# Design review: an antibody Fv against a DUF721 protein

The target was a DUF721 domain-containing protein from the unclassified Parcubacteria group.

Target sequence: MLRSLTPDLNRLIRRLNLFEKIEERRVLKKTEAVLAELAGADRISSLKVRPLSCKKGVLLIWCEDSSTAHYLKSNEGRIKNAARVERVRYIS

Starting Fv, with heavy and light chains each numbered sequentially: VH: EVQLVESGGGLIQPGGSLRLSCVVSGFTVSRYYMSWIRQAPGKGLEWVSVIRSDGRTDYADSVKGRFTISRDSSQNTLYLQMNSLRAEDTAVYYCAREFFNKMAWGQGTLVTVSS VL: DIQMTQSPSPLSASVGDRVTITCQASQDIIFYLNWYQQKPGKAPKLLIHDADTLEAGVPSRFSGSGSGTDFTFTISSLQPEDIATYYCQQVLSVPLTFGGGTKVEIK

Modelled complex:
Amino acid sequence: MLRSLTPDLNRLIRRLNLFEKIEERRVLKKTEAVLAELAGADRISSLKVRPLSCKKGVLLIWCEDSSTAHYLKSNEGRIKNAARVERVRYIS
Amino acid sequence: EVQLVESGGGLIQPGGSLRLSCVVSGFTVSRYYMSWIRQAPGKGLEWVSVIRSDGRTDYADSVKGRFTISRDSSQNTLYLQMNSLRAEDTAVYYCAREFFNKMAWGQGTLVTVSS
Amino acid sequence: DIQMTQSPSPLSASVGDRVTITCQASQDIIFYLNWYQQKPGKAPKLLIHDADTLEAGVPSRFSGSGSGTDFTFTISSLQPEDIATYYCQQVLSVPLTFGGGTKVEIK
């Protein structure tokens, strides 16, 4: 029967959405870990950041101030590589 | 290695004032976000105030205008000036250090506000 | 302000039981939630940060999960030394609010 061979589109969409959420969580956690490692290596104790989301390869990071954002931008290659993201966007 | 030691708690009448101290060791007080958190007897934890590494401060609505957080880097000490004290301010007050969403806590000092 | 609602409170269980505590945030906090253990007369001890990351030295029977607004803390096999009050705390934004606590007791 054609119905028995056709995948349930709603179940597929739910599985794809779950995969995206799991992948987003991995990216955000990896970003935090890389930033903590960088701050430790540079002996920076006041670095205040919050990775917020990763949609369509764009990682969004909240930064406390512009000097924090500048520090992250100067290390952006490390962030992109570790988190496997295409772009990073910084907000305050 | 990281230690936070609170002091200055005691018994005070409503409307009175107290200054709490938190002497820290193993780190420099001005390089971290520093917070006060309180716990009324038999009750839960309540965030009170923060002083950021750049000196900016924030307060819980319940204490705004009455409490002032400050620090002295030369003494490596965090302070909480508490004015116009009320019975509902009765609590153990904890000093805490923030780093990457983690807190290190002191052992607390008891403030009792009663007539 | 972000409200944190914690349940159950209190909780009674037997040694060896699986214990589950839940925490619900009034807004999406992603995974920025910590879990603490507090024994009488002591300061809170951080067990788990960022929803599911165990602190060094914390026994593996403790775990956390969740994201968004719904979070779970689990003790896989309750031990006598786990008698304490447990708190969640959101750490996304100031004020860093706490749940009301869950007192865990042995039956």

Nothing was measured in a laboratory; every structure and outcome was a computed prediction.

## Mutant 1

It seemed that heavy Ser53Gly + light Ile30Val + light Val91Gln + light Ser93Gly left predicted affinity higher than the starting design's. The substituted positions behaved much as before: light Val30 still rested against target Leu52, and light Gln91 kept a backbone hydrogen bond to target Arg50. Elsewhere, heavy Arg56 gained a salt bridge to target Asp65, heavy Tyr33 reached target Ser46 and light Tyr32 settled against target Pro51, while heavy Phe100 left target Leu47. Small loop adjustments may have helped, but no substitution could be credited alone. This mutant became the template, the design on which further substitutions were made.

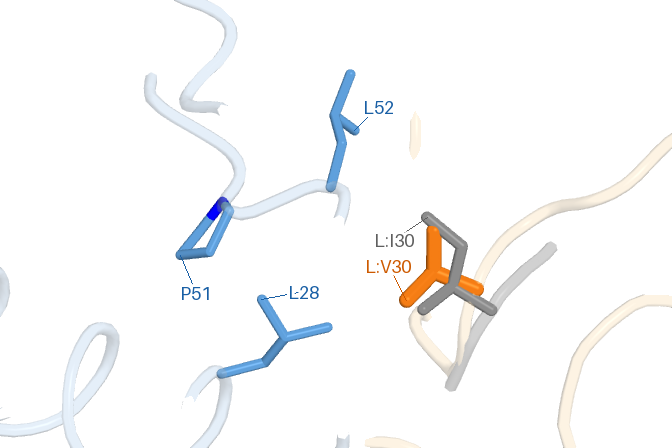
Light Ile30Val is shown with the old side chain gray, the new one orange, and target Leu28, Pro51 and Leu52 blue. Only one of the repeated predictions is pictured each time, with dashes for its possible hydrogen bonds; a bond that most other predictions lack is treated as absent in the text.

## Mutant 2

The heavy Tyr32Gln + heavy Phe100Arg + light Asp52Thr mutant was expected to bind more weakly than the template. Heavy Phe100 had covered target Glu32, Leu35, Ala36 and Val49, whereas arginine, a poor chemical match for this mostly nonpolar patch, kept only Ala36. Heavy Gln32 lost the tyrosine's contact with target Ser45, and light Thr52 offered a hydrogen bond to target Arg25 in place of salt bridges to Arg25 and Lys29. Any of these losses could have mattered. The template stayed.

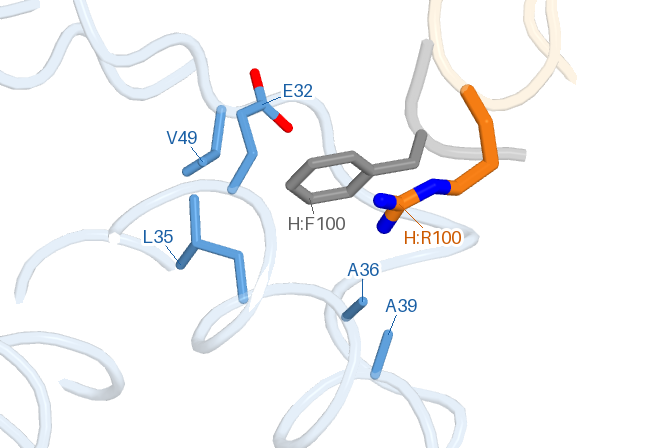
Heavy Phe100Arg is shown with target Glu32, Leu35, Ala36, Ala39 and Val49.

## Mutant 3

The bottom line on light Phe31Leu + Tyr32Gly + Thr53Ile + Leu92Asp was much poorer predicted binding. No reliable pose emerged, so the new contacts were unknown. In the template, light Phe31 lay against target helix residues Arg25, Leu28 and Lys29, light Tyr32 and Leu92 against target Arg50, and light Thr53 hydrogen-bonded to target Lys29. Removing neighboring aromatic rings from CDR-L1 was a plausible, unisolated cause. The mutant was dropped.

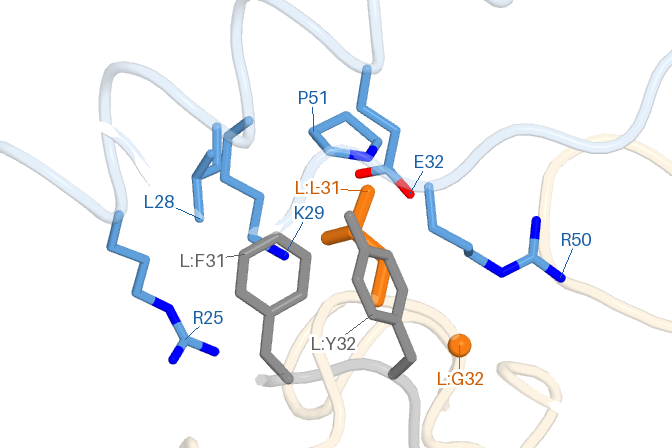
Light Phe31Leu + Tyr32Gly are laid onto the template's pose beside target Arg25, Leu28, Lys29, Arg50 and Pro51.

## Mutant 4

Light Val30Ile + Tyr32Leu + Val94Ile in the binder greatly weakened predicted binding and was discarded. The complex could not be modelled with confidence. Isoleucine at light 30 had been accommodated in the starting design, and light Val94 had only grazed target Lys48. Suspicion therefore fell on light Tyr32, which had lain against target Arg50 and Pro51 and hydrogen-bonded to the Pro51 backbone. Leucine offered neither its ring nor its hydroxyl.

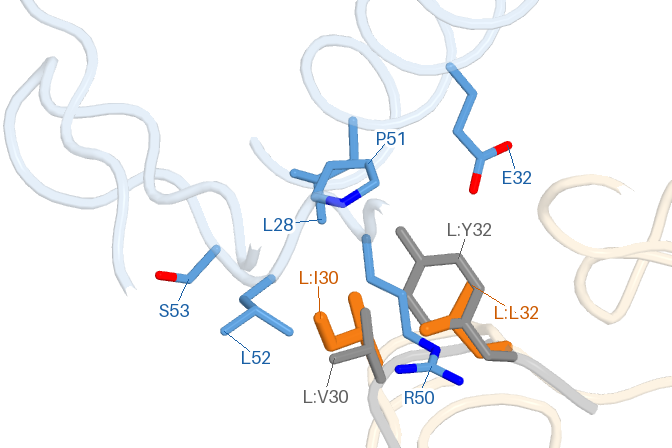
Light Val30Ile + Tyr32Leu are shown with target Leu28, Arg50, Pro51 and Leu52.

## Mutant 5

Light Tyr32Asp alone appeared to leave predicted affinity far lower. It gave no dependable pose, showing that replacing this tyrosine could be enough to undo the modelled interface. Although target Arg50 offered a positive charge nearby, a short carboxylate presumably could not reproduce the ring's packing or donate a hydrogen bond to the target backbone. The template was retained.

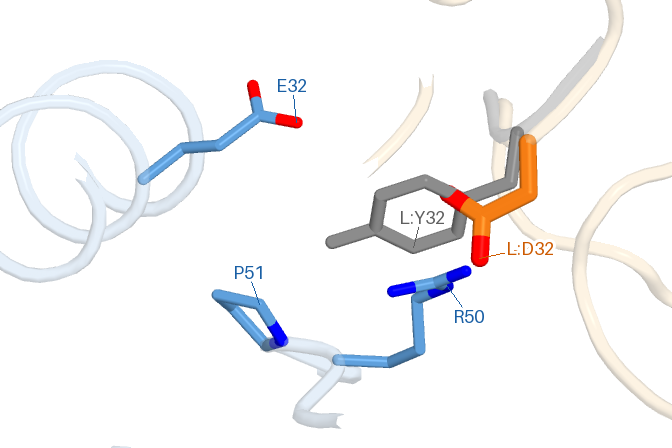
Light Tyr32Asp is laid onto the template's pose beside target Glu32, Arg50 and Pro51.

## Mutant 6

The heavy Glu98Gln + light Tyr32Phe + light Asp50Val mutant was predicted to bind far more weakly than the template. Its placement on the target was uncertain. Phenylalanine preserved the ring at light 32 but lacked the hydroxyl. The other substitutions removed charges that had paired heavy Glu98 with target Lys48 and Arg50, and light Asp50 with target Lys29, so the hydroxyl's own contribution remained unresolved. None was kept.

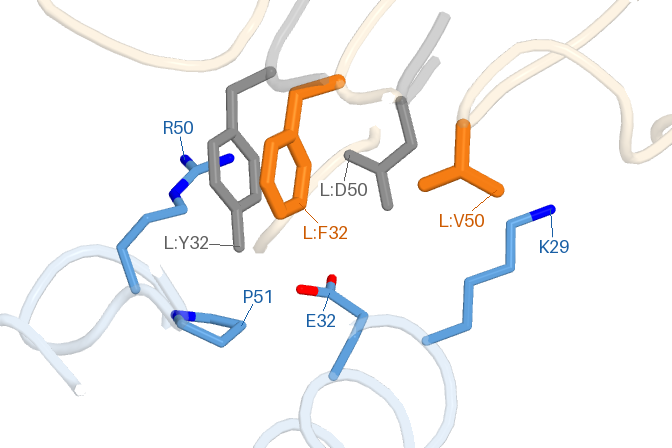
Light Asp50Val + Tyr32Phe are shown with target Lys29, Glu32, Arg50 and Pro51.

## Mutant 7

The verdict on heavy Glu98Asp + heavy Phe100Trp + light Phe31Tyr + light Asp50Arg was poorer computed binding. Several contacts looked attractive: light Arg50 replaced a like-charge approach to target Glu32 with a salt bridge, light Tyr31 added hydrogen bonds to the target helix, and heavy Trp100 still covered the nonpolar patch. However, salt bridges from heavy 98 to target Arg50 and from light 50 to target Lys29 disappeared, as did light Tyr32's packing against target Pro51. The contacts did not clearly explain the net loss, and the template stood.

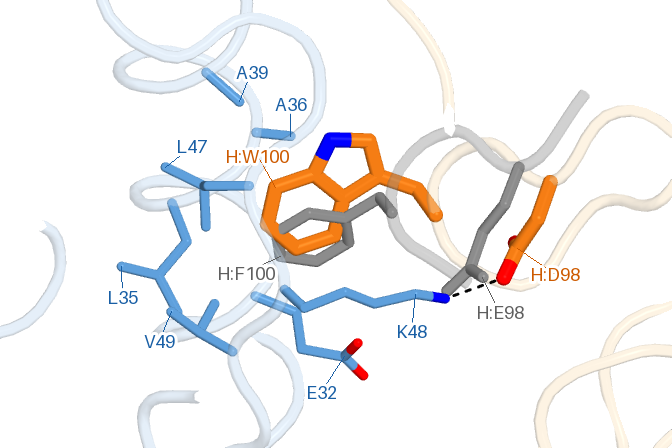
Heavy Phe100Trp + Glu98Asp are shown with target Leu35, Ala36, Ala39, Lys48 and Val49.

## Mutant 8

Introducing heavy Tyr32Asp + heavy Tyr33Gln + heavy Phe100Trp + light Tyr32Leu sharply weakened predicted binding. No trustworthy pose remained. Heavy Tyr32 had contacted target Ser45, and heavy Tyr33 had spanned target Ser46, Lys48 and Glu64. Losing these CDR-H1 rings may have hurt, but the simultaneous loss of light Tyr32 obscured their importance. The mutant was set aside.

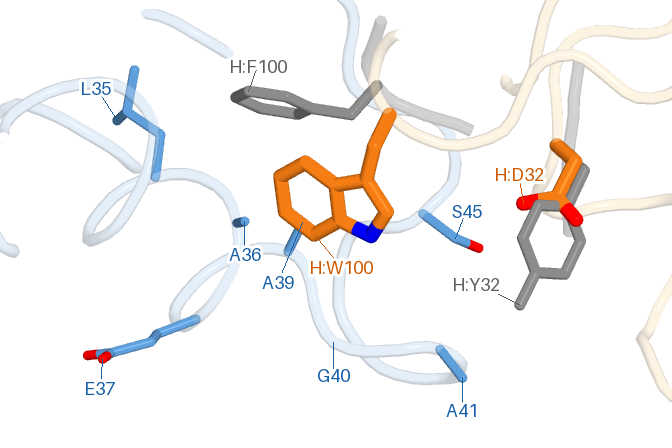
Heavy Phe100Trp + Tyr32Asp are laid onto the template's pose beside target Leu35, Ala36, Ala39 and Ser45.

## Mutant 9

It seemed that heavy Asn101Val left predicted affinity higher. This CDR-H3 asparagine had hydrogen-bonded to target Glu32 and Arg50, while valine simply packed against Glu32. Hydrogen bonds must repay the cost of removing water from polar groups, so a compact nonpolar side chain may have been the better bargain. This mutant became the template.

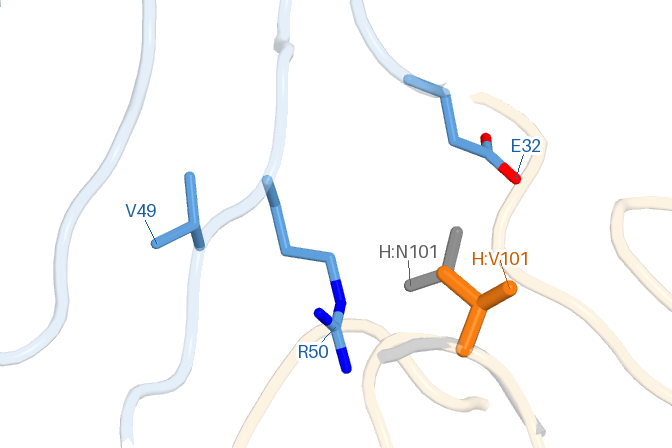
Heavy Asn101Val is shown with target Glu32, Val49 and Arg50.

## Mutant 10

The heavy Phe99Asn mutant was expected to show weaker binding than the template. The CDR-H3 phenylalanine had leaned on target Ala39 and Ser45, whereas asparagine made no lasting contact. These small target residues probably needed a large side chain to reach and cover them. The phenylalanine stayed.

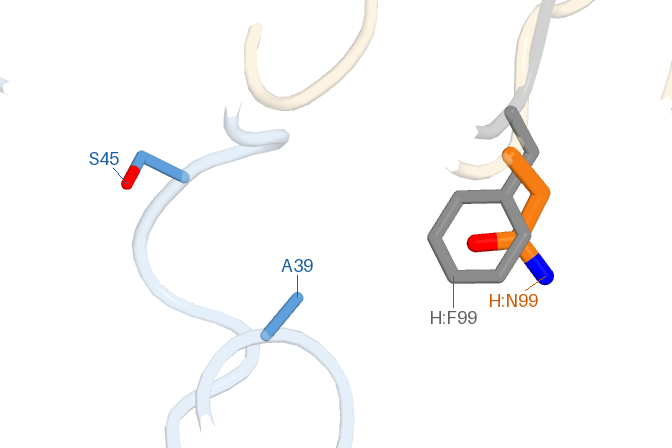
Heavy Phe99Asn is shown with target Ala39 and Ser45.

## Mutant 11

The bottom line on heavy Asp54Gly was essentially unaffected predicted binding. Glycine removed a CDR-H2 negative charge near target Asp65 and made no contact itself, while heavy Phe100 traded target Glu32 for Ala39. The repulsion had apparently cost little. The template was unchanged.

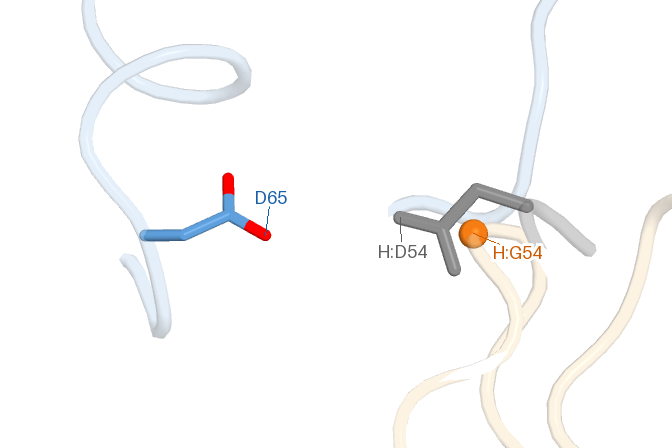
Heavy Asp54Gly is shown with target Asp65.

## Mutant 12

Heavy Asp54Ser + light Tyr32Arg + light Leu92Tyr in the binder greatly weakened modelled binding. Light Arg32 kept the hydrogen bond to the target Pro51 backbone and paired with target Glu32, and heavy Ser54 hydrogen-bonded to target Glu64. Yet both light positions stopped packing against target Arg50, the pose shifted, and heavy Tyr33 no longer lay against target Lys48 and Glu64. New polar contacts seemingly could not replace that fit, and the mutant was rejected.

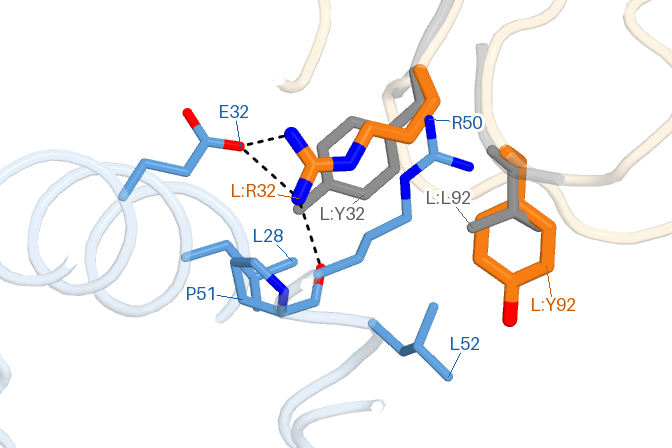
Light Tyr32Arg + Leu92Tyr are shown with the template laid onto the new pose, beside target Glu32, Arg50 and Pro51.

## Mutant 13

Heavy Gly55Asp appeared to leave predicted affinity about where it was. Neither residue at this CDR-H2 position engaged the target consistently, which probably explained the indifference to added charge. The substitution was not carried forward.

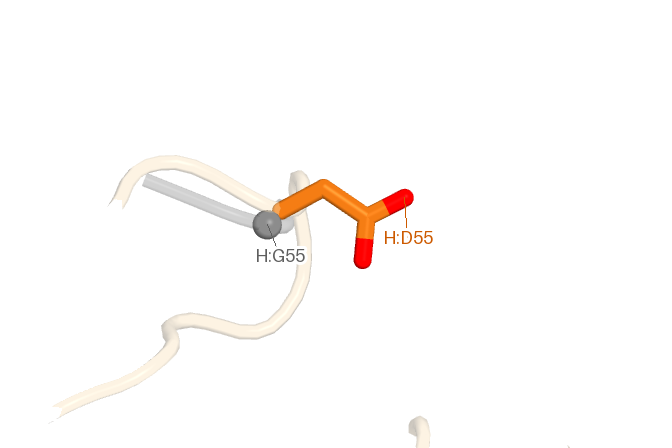
Heavy Gly55Asp is shown with no target residue close enough to draw.

## Mutant 14

The heavy Asp54Gly + light Pro95Arg + light Leu96Val mutant was predicted to bind more strongly than the template. Heavy Gly54 again removed the charge near target Asp65, light 95 still lacked a stable contact, and light 96 still only brushed target Lys48. The gains lay next door: heavy Gly53 formed a backbone-to-backbone hydrogen bond with target Ser46, light Leu92 added a backbone hydrogen bond to target Arg50, and light Val94 packed against target Glu64 as heavy Arg52 ceased to.

Because heavy Asp54Gly alone had been neutral, the CDR-L3 pair likely contributed, perhaps by reshaping that loop, with or without help from the glycine. All three entered the template.

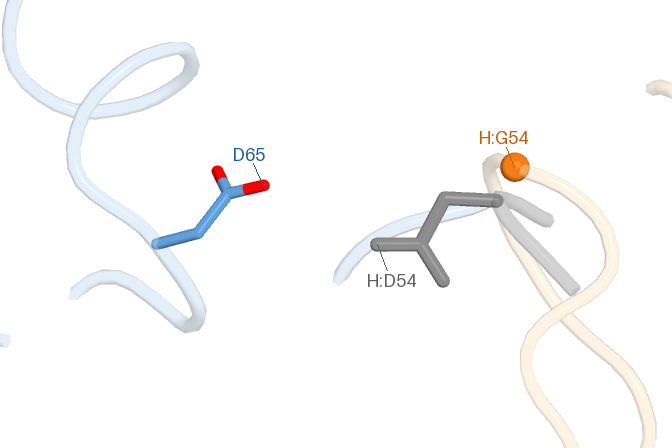
Heavy Asp54Gly is shown beside target Asp65.

## Mutant 15

The verdict on heavy Gly53Ser + heavy Val101Gly + heavy Met103Ile + light Val94Ile was poorer predicted binding. Heavy Ser53 lost the backbone bond to target Ser46, heavy Gly101 gave up the packing against target Glu32, and light Ile94 left target Glu64, merely skimming Lys48 and Trp62. Heavy 103 had no persistent contact either way. The other three substitutions were thus likelier causes, though inseparable. The template stayed.

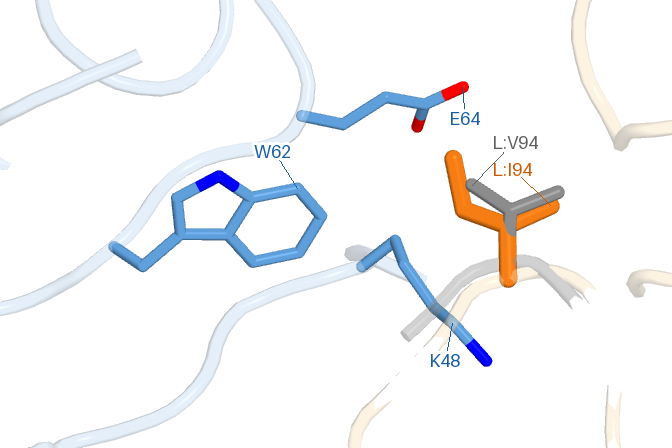
Light Val94Ile is shown with target Lys48, Trp62 and Glu64.

## Mutant 16

Introducing light Val30Phe + Tyr32Trp + Val94Thr severely weakened predicted binding. Light Trp32 nevertheless reproduced the tyrosine's contacts, and light Phe30 still met target Leu52. Light Thr94 loosened from target Glu64, light Phe31 lost target Lys29, and framework residue light Gly66 lost its backbone bond to target Arg25. Bulkier rings may have displaced CDR-L1, but the contacts did not explain so large a drop. The mutant was not kept.

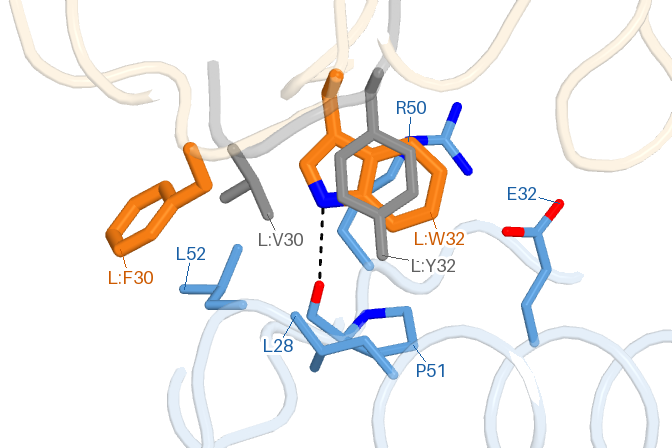
Light Tyr32Trp + Val30Phe are shown with target Leu28, Arg50, Pro51 and Leu52.

## Final design

Mutant 14 was the best overall, with a confidently modelled interface and far better predicted binding than the start. It carried heavy Ser53Gly + Asp54Gly + Asn101Val and light Ile30Val + Val91Gln + Ser93Gly + Pro95Arg + Leu96Val.

Final sequence: VH: EVQLVESGGGLIQPGGSLRLSCVVSGFTVSRYYMSWIRQAPGKGLEWVSVIRGGGRTDYADSVKGRFTISRDSSQNTLYLQMNSLRAEDTAVYYCAREFFVKMAWGQGTLVTVSS VL: DIQMTQSPSPLSASVGDRVTITCQASQDIVFYLNWYQQKPGKAPKLLIHDADTLEAGVPSRFSGSGSGTDFTFTISSLQPEDIATYYCQQQLGVRVTFGGGTKVEIK

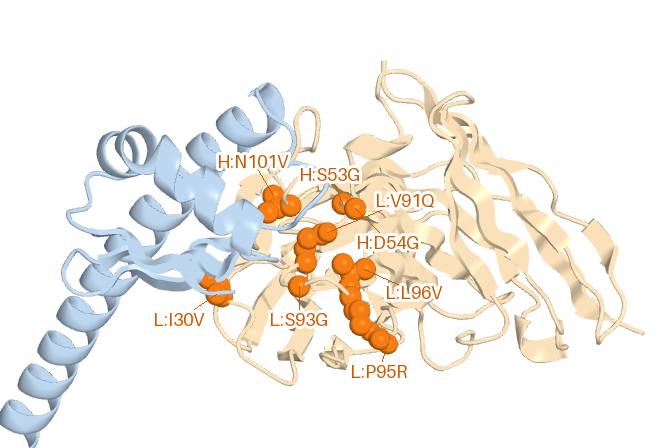
The final complex is shown with the target pale blue, the binder pale orange, and side chains differing from the start as orange spheres.

## What this target wanted

Above all, the predictions favored tyrosine at light 32, against target Arg50 and Pro51. Every mutant replacing it fared far worse, although only aspartate was tested alone. Single substitutions also supported phenylalanine at heavy 99 and valine at heavy 101 over polar asparagine.

Less directly, the predictions favored phenylalanines at heavy 100 and light 31 against the target's helical surface, tyrosines at heavy 32 and 33, glycine at heavy 53 and valine at light 94. The preferred design also matched charges: heavy Glu98 with target Lys48, light Asp52 with target Arg25 and Lys29, and heavy Arg52 and Arg56 with target Glu64 and Asp65, respectively. Isolated charge changes at heavy 54 and 55 made little difference.

The changes to avoid, by these predictions, were exchanging interface rings for small or charged side chains, enlarging several CDR-L1 residues together, and adding salt bridges at the expense of existing packing.